The target was a DUF4911 domain-containing protein from Desulfovibrionaceae.

Target sequence: MARKRRPRPCPPPPAQSGRTYVQIKPSDIAMFRFLLEAEDNLALFTIADRFRGVLLLRYSPHQEREFREFMAGLGKEMDIVFLPDPAVSA

Starting nanobody, numbered sequentially along the chain: EVQLVESGGGLVQAGGSLRLFCAASGFTVSDYLMAWLRQAPGKRREWVALISSDGRLLYADSVKDRFTISRDNAKNTVSLQMNSLKPEDTAIYFCARELEGGGMLWGQGTQVTVSS

A model of the two together, with the target as the first chain:
Amino acid sequence: MARKRRPRPCPPPPAQSGRTYVQIKPSDIAMFRFLLEAEDNLALFTIADRFRGVLLLRYSPHQEREFREFMAGLGKEMDIVFLPDPAVSA
Amino acid sequence: EVQLVESGGGLVQAGGSLRLFCAASGFTVSDYLMAWLRQAPGKRREWVALISSDGRLLYADSVKDRFTISRDNAKNTVSLQMNSLKPEDTAIYFCARELEGGGMLWGQGTQVTVSS
């Protein structure tokens, strides 16, 4: 006699969002923002250093592949340098 | 007052060409990112082409090599040359400017209809 299966628990929310720091030319910030906003909830964008063009991008771990595809496509149109997390670069 | 007015839309056969114009007033087009977007009936609005303040151009994959965005700073206008038009290009086309802090300002649009 088979035991009753437990209902699957809801997966917990991600413990933290994915994040990455990037550096782009400051003059590219408007283009980056426009294109990211067009991707409907793909990532949150924060200007970490306007003069150096450093941005913090936070994305859902569930959308990491889509985020990486977006960044790779955009890298064909502008120079994007991925930076180490500041807490690790020491 | 900041305004964008689109013109140049119309009916054209597939394979044909149209040139859209965007007249801006209340600001200088070269100071801002300017873009063309379009919306077909029952579909989401999608971006088509943009020109950054420093003159760099970008196109959606669906229109690459067929459409050309350009800017005329003396006339304070932005244009979209559309070649090799397809029925799938049928939409209302909007000119847009970035807003400080995010989002876009756009005009009332101009209808482009491509018949087979």
């Amino acid at each position: 006699m088979a035991r009753k299966r437990r209902p699957r628990p809801c997966p917990p929310p991600p413990a933290q969002s994915g994040r990455t720091y990037v550096q782009i030319k400051p003059s590219d910030i408007a283009m980056f923002r426009f294109l990211l906003e067009a991707e409907d909830n793909l990532a949150l964008f924060t200007i970490a250093d306007r003069f150096r063009g450093v941005l913090l991008l936070r994305y859902s771990p569930h959308q990491e592949r889509e985020f990486r595809e977006f960044m790779a496509g955009l890298g064909k149109e502008m120079d994007i340098v991925f930076l180490p997390d500041p807490a690790v670069s020491a | 007052e900041v305004q964008l007015v689109e013109s140049g839309g119309g009916l054209v056969q597939a394979g044909g060409s149209l040139r859209l114009f965007c007249a801006a007033s209340g600001f200088t087009v070269s100071d801002y990112l300017m873009a063309w977007l379009r919306q077909a009936p029952g579909k989401r609005r999608e971006w088509v082409a943009l020109i950054s303040s420093d003159g760099r151009l970008l196109y959606a994959d669906s229109v690459k090599d067929r459409f050309t965005i350009s800017r005329d700073n003396a006339k304070n206008t932005v244009s979209l040359q559309m070649n090799s038009l397809k029925p799938e290009d049928t939409a209302i086309y909007f000119c847009a400017r970035e807003l400080e802090g995010g989002g876009m300002l756009w005009g009332q649009g101009t209808q482009v209809t491509v018949s087979s």

All structures were computed, and every change in binding reflects a model's assessment of the interface rather than a measurement.

The first design put serine in place of Gly103 in the binder's CDR3. The starting nanobody, which served as the reference, had no reliable pose, so the glycine had no assignable contacts. The mutation was predicted to diminish binding and was dropped. The variant's placement was also uncertain, leaving no contacts to explain why.

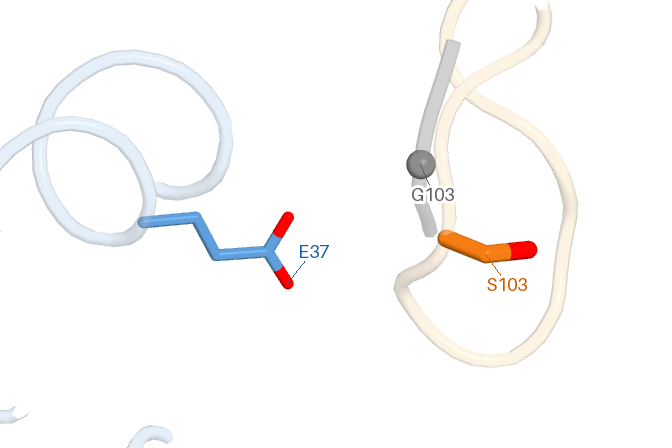
Serine in place of Gly103 near target Glu37, with old side chains gray, new ones orange and target residues blue. These views use one predicted model apiece and draw its polar contacts as dashes; the discussion ignores those that don't recur across predictions.

Next came tyrosine in place of Gly102, another CDR3 residue with no known partners. Predicted binding fell. The added aromatic ring brought no dependable pose, and the glycine stayed.

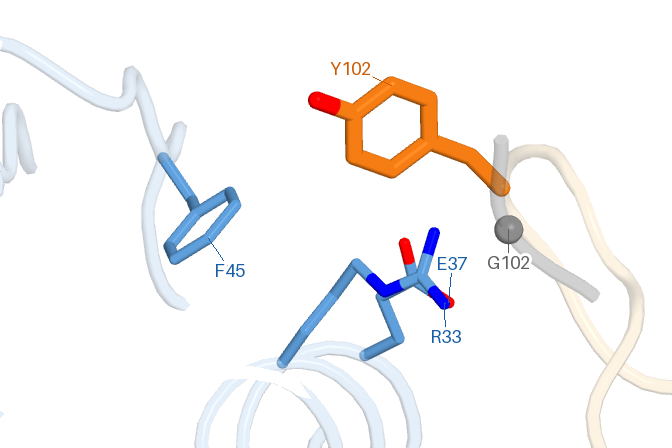
Tyrosine in place of Gly102, with target Arg33, Glu37 and Phe45.

Asparagine in place of Gly103 was tried on the same unplaced reference. It was predicted to diminish binding, and the pose remained unresolved.

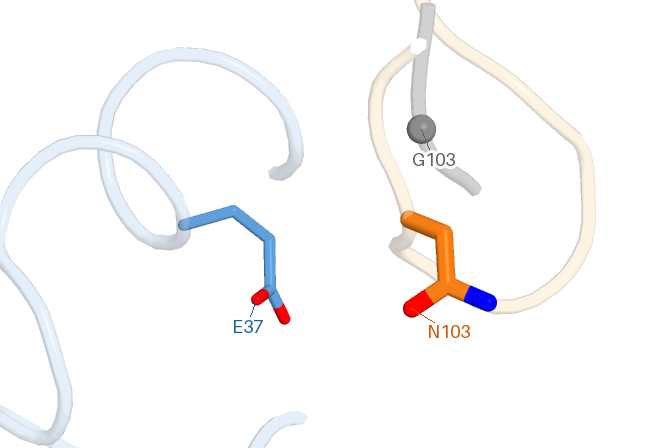
Asparagine in place of Gly103, with target Glu37.

In CDR1, glutamine went in place of Ala35, whose contacts were likewise unknown. This larger, polar side chain was expected to diminish binding and was discarded, again without a trustworthy structure to explain it.

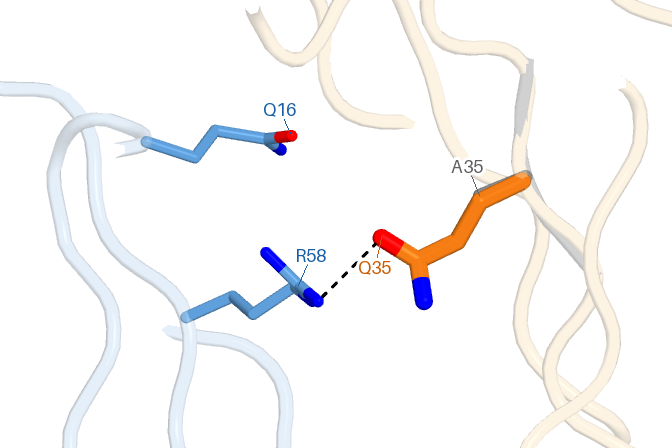
Glutamine in place of Ala35, with the old binder overlaid on the new pose and target Gln16 and Arg58 drawn.

Another design carried lysine in place of the still unplaced Gly103. Modelled binding weakened, and no firm pose emerged. Three different side chains had now fared worse than glycine, perhaps because the loop needed its flexibility or small size.

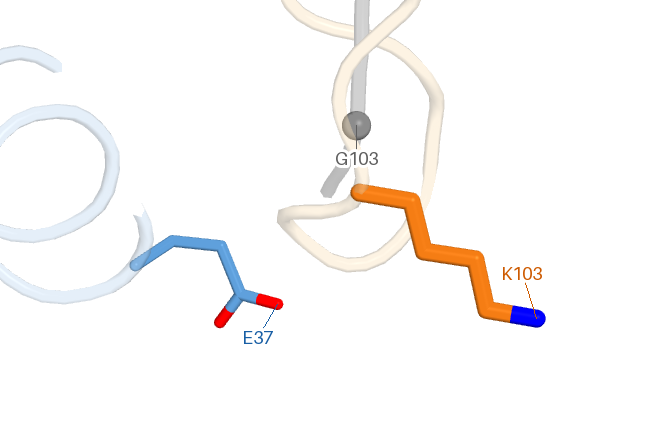
Lysine in place of Gly103, with target Glu37.

Isoleucine was then tried in place of Met104, a CDR3 residue without established contacts. The mutation was predicted to boost binding greatly, and this design became the reference. The nanobody now had a credible pose, with Ile104 against Phe34, Glu37 and Ala38 of a target helix. Isoleucine is branched and less flexible than methionine, so it may have offered a better-defined hydrophobic surface to this patch.

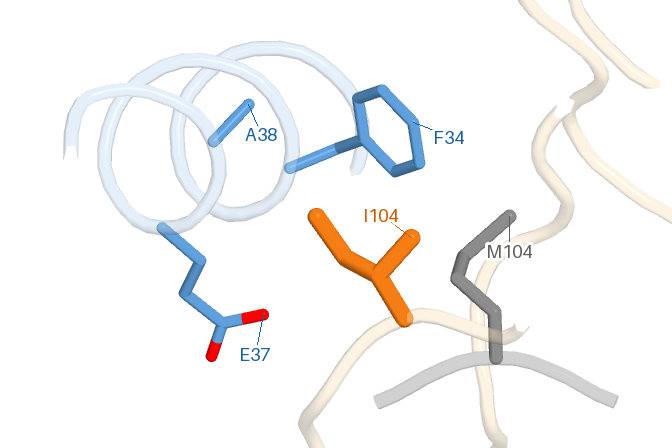
Isoleucine in place of Met104, with target Phe34, Glu37 and Ala38.

Two CDR3 mutations followed together: aspartate in place of Glu98, which grazed the target's Ala30 and Phe34, and serine in place of Glu100, which had no consistent contact. The pair was predicted to boost binding, and both were carried forward. Asp98 formed a salt bridge with target Arg33 and packed against Phe34, while Ser100 made no lasting contact.

The binder's framework also engaged: Leu37 met target Ala38, Arg45 hydrogen-bonded to that alanine's backbone, and Arg44 lay against target Glu66. A close approach of like charges, binder Asp61 and target Glu77, disappeared. The shorter acid may have suited Arg33 better, but neither mutation was tested alone.

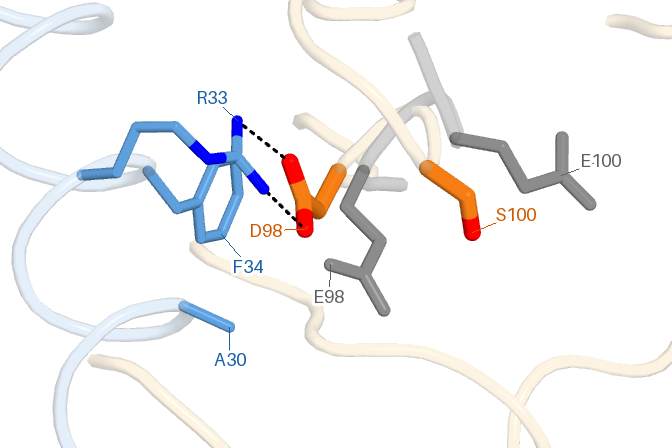
Aspartate in place of Glu98 and serine in place of Glu100, with target Ala30, Arg33 and Phe34.

The next design combined glutamate in place of Asp98, the partner of target Arg33 and Phe34, with leucine in place of Ile104, which rested on target Phe34, Glu37 and Ala38. Predicted binding dropped sharply, so the reference stood. Leu104 kept the same neighbors, whereas Glu98 retained Phe34 but lost the salt bridge. Binder Arg45 gained a contact with target Asp40, but binder Arg44, Trp47 and Ala96 parted from target Glu66, Leu74 and Phe34, respectively. Small differences in length and branching had apparently shifted the wider interface, though either mutation could have been responsible.

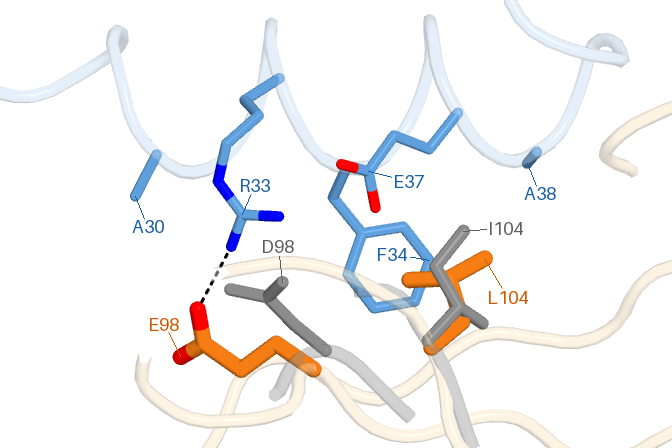
Leucine in place of Ile104 and glutamate in place of Asp98, with target Ala30, Arg33, Phe34, Glu37 and Ala38.

Back in CDR1, isoleucine went in place of Leu33, which lay against the target's Ala30, Met31 and Phe34. This was predicted to boost binding and gave a new reference. Ile33 touched the same three residues, so the contacts alone did not explain the gain. Branching closer to the backbone may have fitted this hydrophobic face more snugly or steadied the binder's own strand.

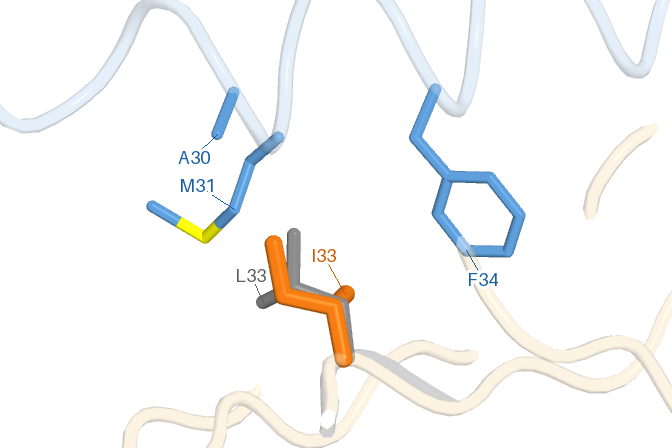
Isoleucine in place of Leu33, with target Ala30, Met31 and Phe34.

Phenylalanine in place of Leu58 in CDR2 was paired with asparagine in place of Arg97 in CDR3. The leucine had packed against target Met31 and Glu77, and the arginine had only brushed Phe34. Together they were predicted to diminish binding substantially, and neither was kept. Both new residues retained those contacts, but binder Arg56 lost its packing against Met31 and its hydrogen bond to the Glu77 backbone. The backbone of binder Gly103 also lost its hydrogen bond to target Glu37. The bulkier ring might have displaced Arg56, although the mutation at 97 could also have mattered.

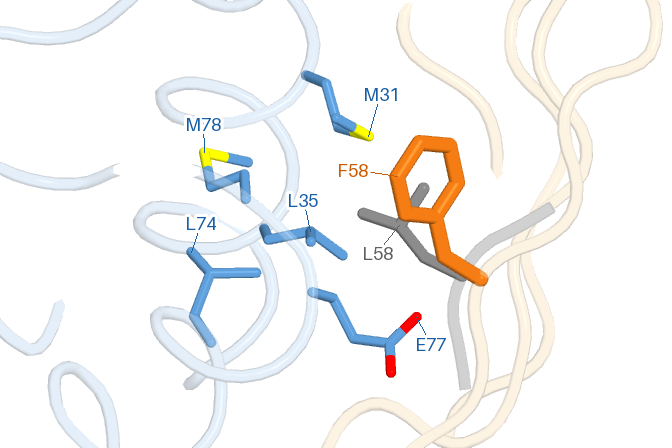
Phenylalanine in place of Leu58, with target Met31, Leu35, Leu74, Glu77 and Met78.

Histidine was then put in place of Gly102, which now lightly touched target Arg33 and Glu37. Predicted binding was essentially unchanged, and glycine was retained. His102 found no stable partner, the Gly103 hydrogen bond was lost, and binder Asp98 came near the similarly charged target Glu37. This part of the loop seemed able to absorb some rearrangement.

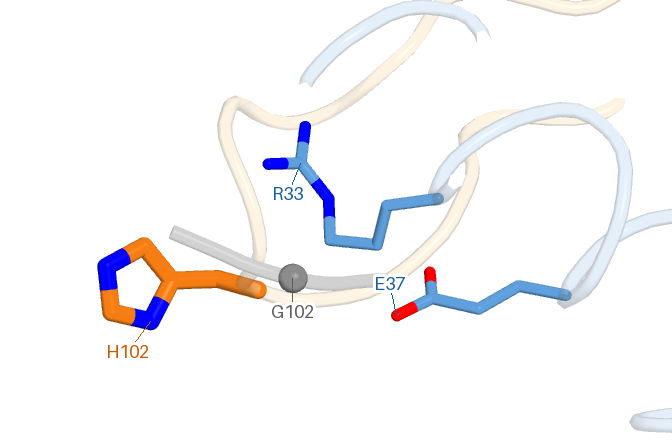
Histidine in place of Gly102, with target Arg33 and Glu37.

Alanine in place of Leu99 shortened a CDR3 side chain that only skimmed target Arg33. It made little difference to computed binding and was not adopted. Ala99 grazed Arg33 and Glu37, and the Gly103 hydrogen bond again disappeared, suggesting that neither that bond nor the leucine contributed much.

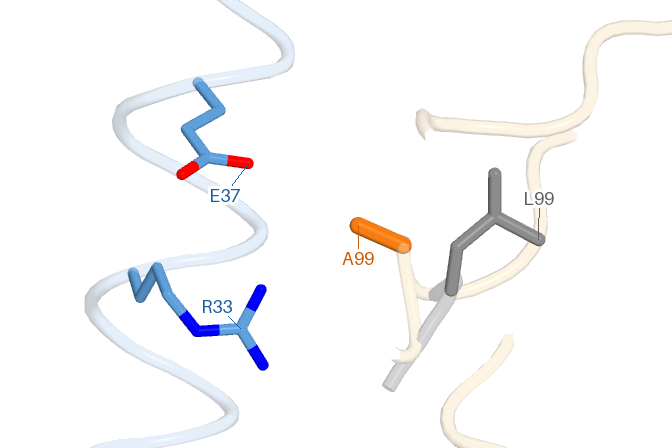
Alanine in place of Leu99, with target Arg33 and Glu37.

Lysine in place of Leu58 introduced a positive charge where the binder packed against target Met31 and Glu77. The mutation was predicted to diminish binding severely and was set aside. No reliable pose remained. Although a nearby glutamate might seem to invite lysine, the site probably depended more on compact hydrophobic packing.

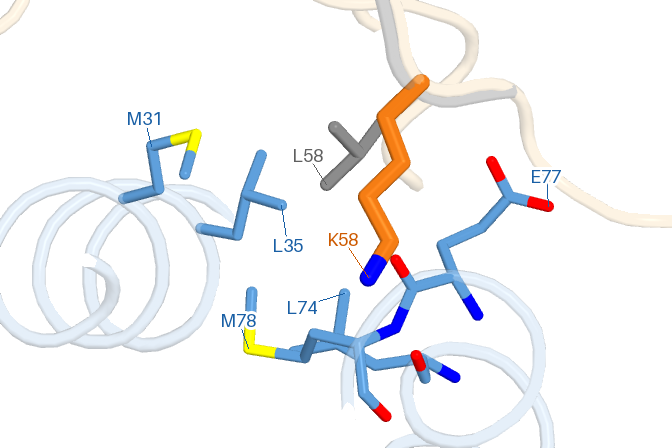
Lysine in place of Leu58, overlaid on the earlier design's pose, with target Met31, Leu35, Leu74, Glu77 and Met78.

Valine in place of Leu99 revisited the binder's glancing contact with target Arg33. Expected binding stayed level, as did the reference. Val99 touched Arg33 just as lightly, consistent with a peripheral position.

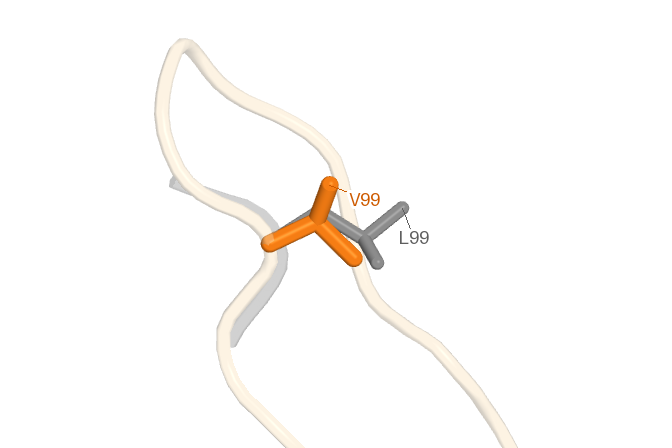
Valine in place of Leu99, with no target residue close enough to draw.

Another design had tyrosine in place of Leu58, at the contact with target Met31 and Glu77. A large loss of binding was predicted, so leucine stayed. The pose again became uncertain. Taken with lysine, and more tentatively with phenylalanine, this suggested a site that tolerated longer or bulkier side chains poorly.

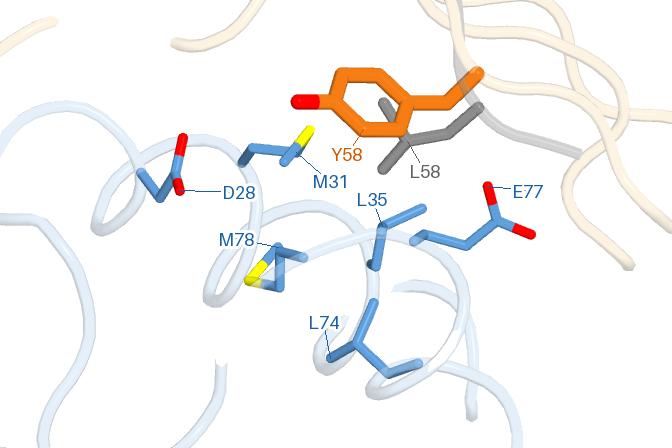
Tyrosine in place of Leu58, with target Asp28, Met31, Leu35, Leu74, Glu77 and Met78.

Isoleucine went in place of Leu99, still on the fringe of target Arg33. The model predicted no real change in binding, and the reference held. Ile99 kept the faint contact. Branching presumably mattered little here because there was so little to pack against.

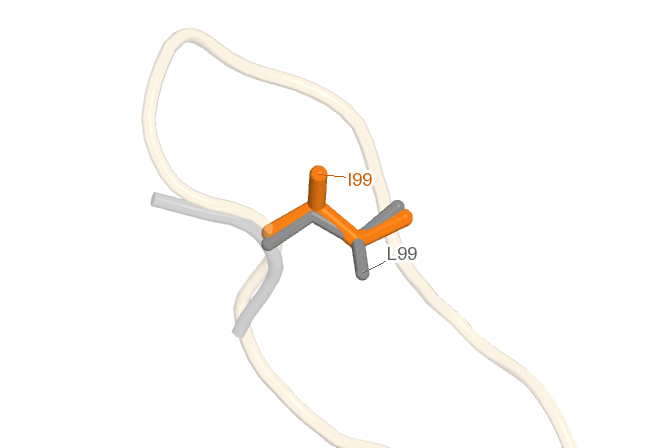
Isoleucine in place of Leu99, with no target residue close enough to draw.

In CDR2, phenylalanine was tried in place of Tyr59, whose backbone hydrogen-bonded to target Glu77. Predicted binding remained about the same, and tyrosine was kept. Phe59 preserved the bond, as would be expected when a contact does not use the side-chain hydroxyl.

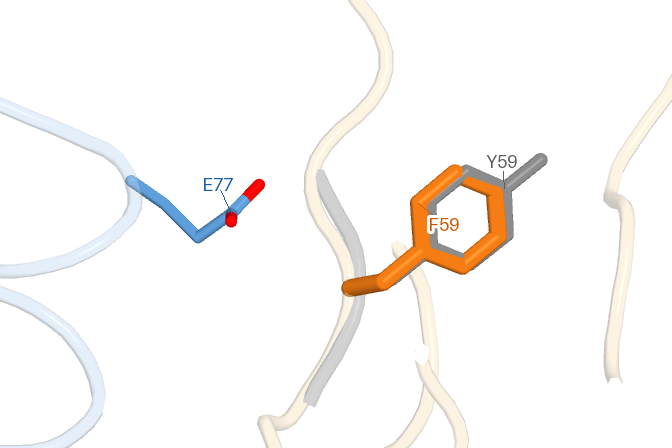
Phenylalanine in place of Tyr59, with target Glu77.

The best design overall carried Ile33, Asp98, Ser100 and Ile104. It had a confidently modelled interface and was predicted to bind far better than the starting nanobody.

Final sequence: EVQLVESGGGLVQAGGSLRLFCAASGFTVSDYIMAWLRQAPGKRREWVALISSDGRLLYADSVKDRFTISRDNAKNTVSLQMNSLKPEDTAIYFCARDLSGGGILWGQGTQVTVSS

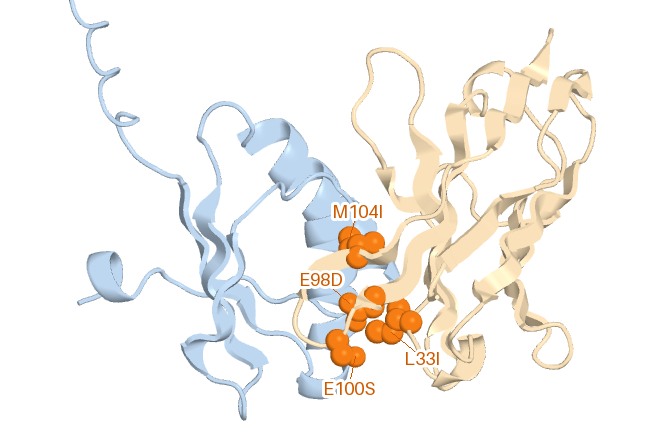
The final complex, with the target pale blue, the binder pale orange and side chains differing from the start as orange spheres.

The predictions favored a binder that covered the target's helical hydrophobic face with closely fitting nonpolar side chains. Isoleucine suited binder positions 33 and 104, on either side of target Phe34, which binder Ala35, Leu50 and Ala96 also touched. Leucine suited position 58, against target Met31 and Glu77. The framework extended this surface, with Trp47 on target Leu35, Phe70 and Leu74, and Leu37 and Trp106 on target Ala38.

Around that core, the models favored complementary charges. Binder Asp98, introduced alongside Ser100, paired with target Arg33. Binder Arg56, Asp61 and Lys64 paired with target Asp28, Lys76 and Glu77, respectively, though these three were never varied.

The predictions argued most strongly against lysine or tyrosine at binder position 58, and against two combinations: Phe58 with Asn97, and Glu98 with Leu104. Small residues at 35 and 103 also looked preferable, although they were tested only before a reliable pose existed. Position 99 tolerated several aliphatic side chains, 59 accepted phenylalanine, and 102 accepted histidine once the binder was docked, but none of these offered a predicted gain.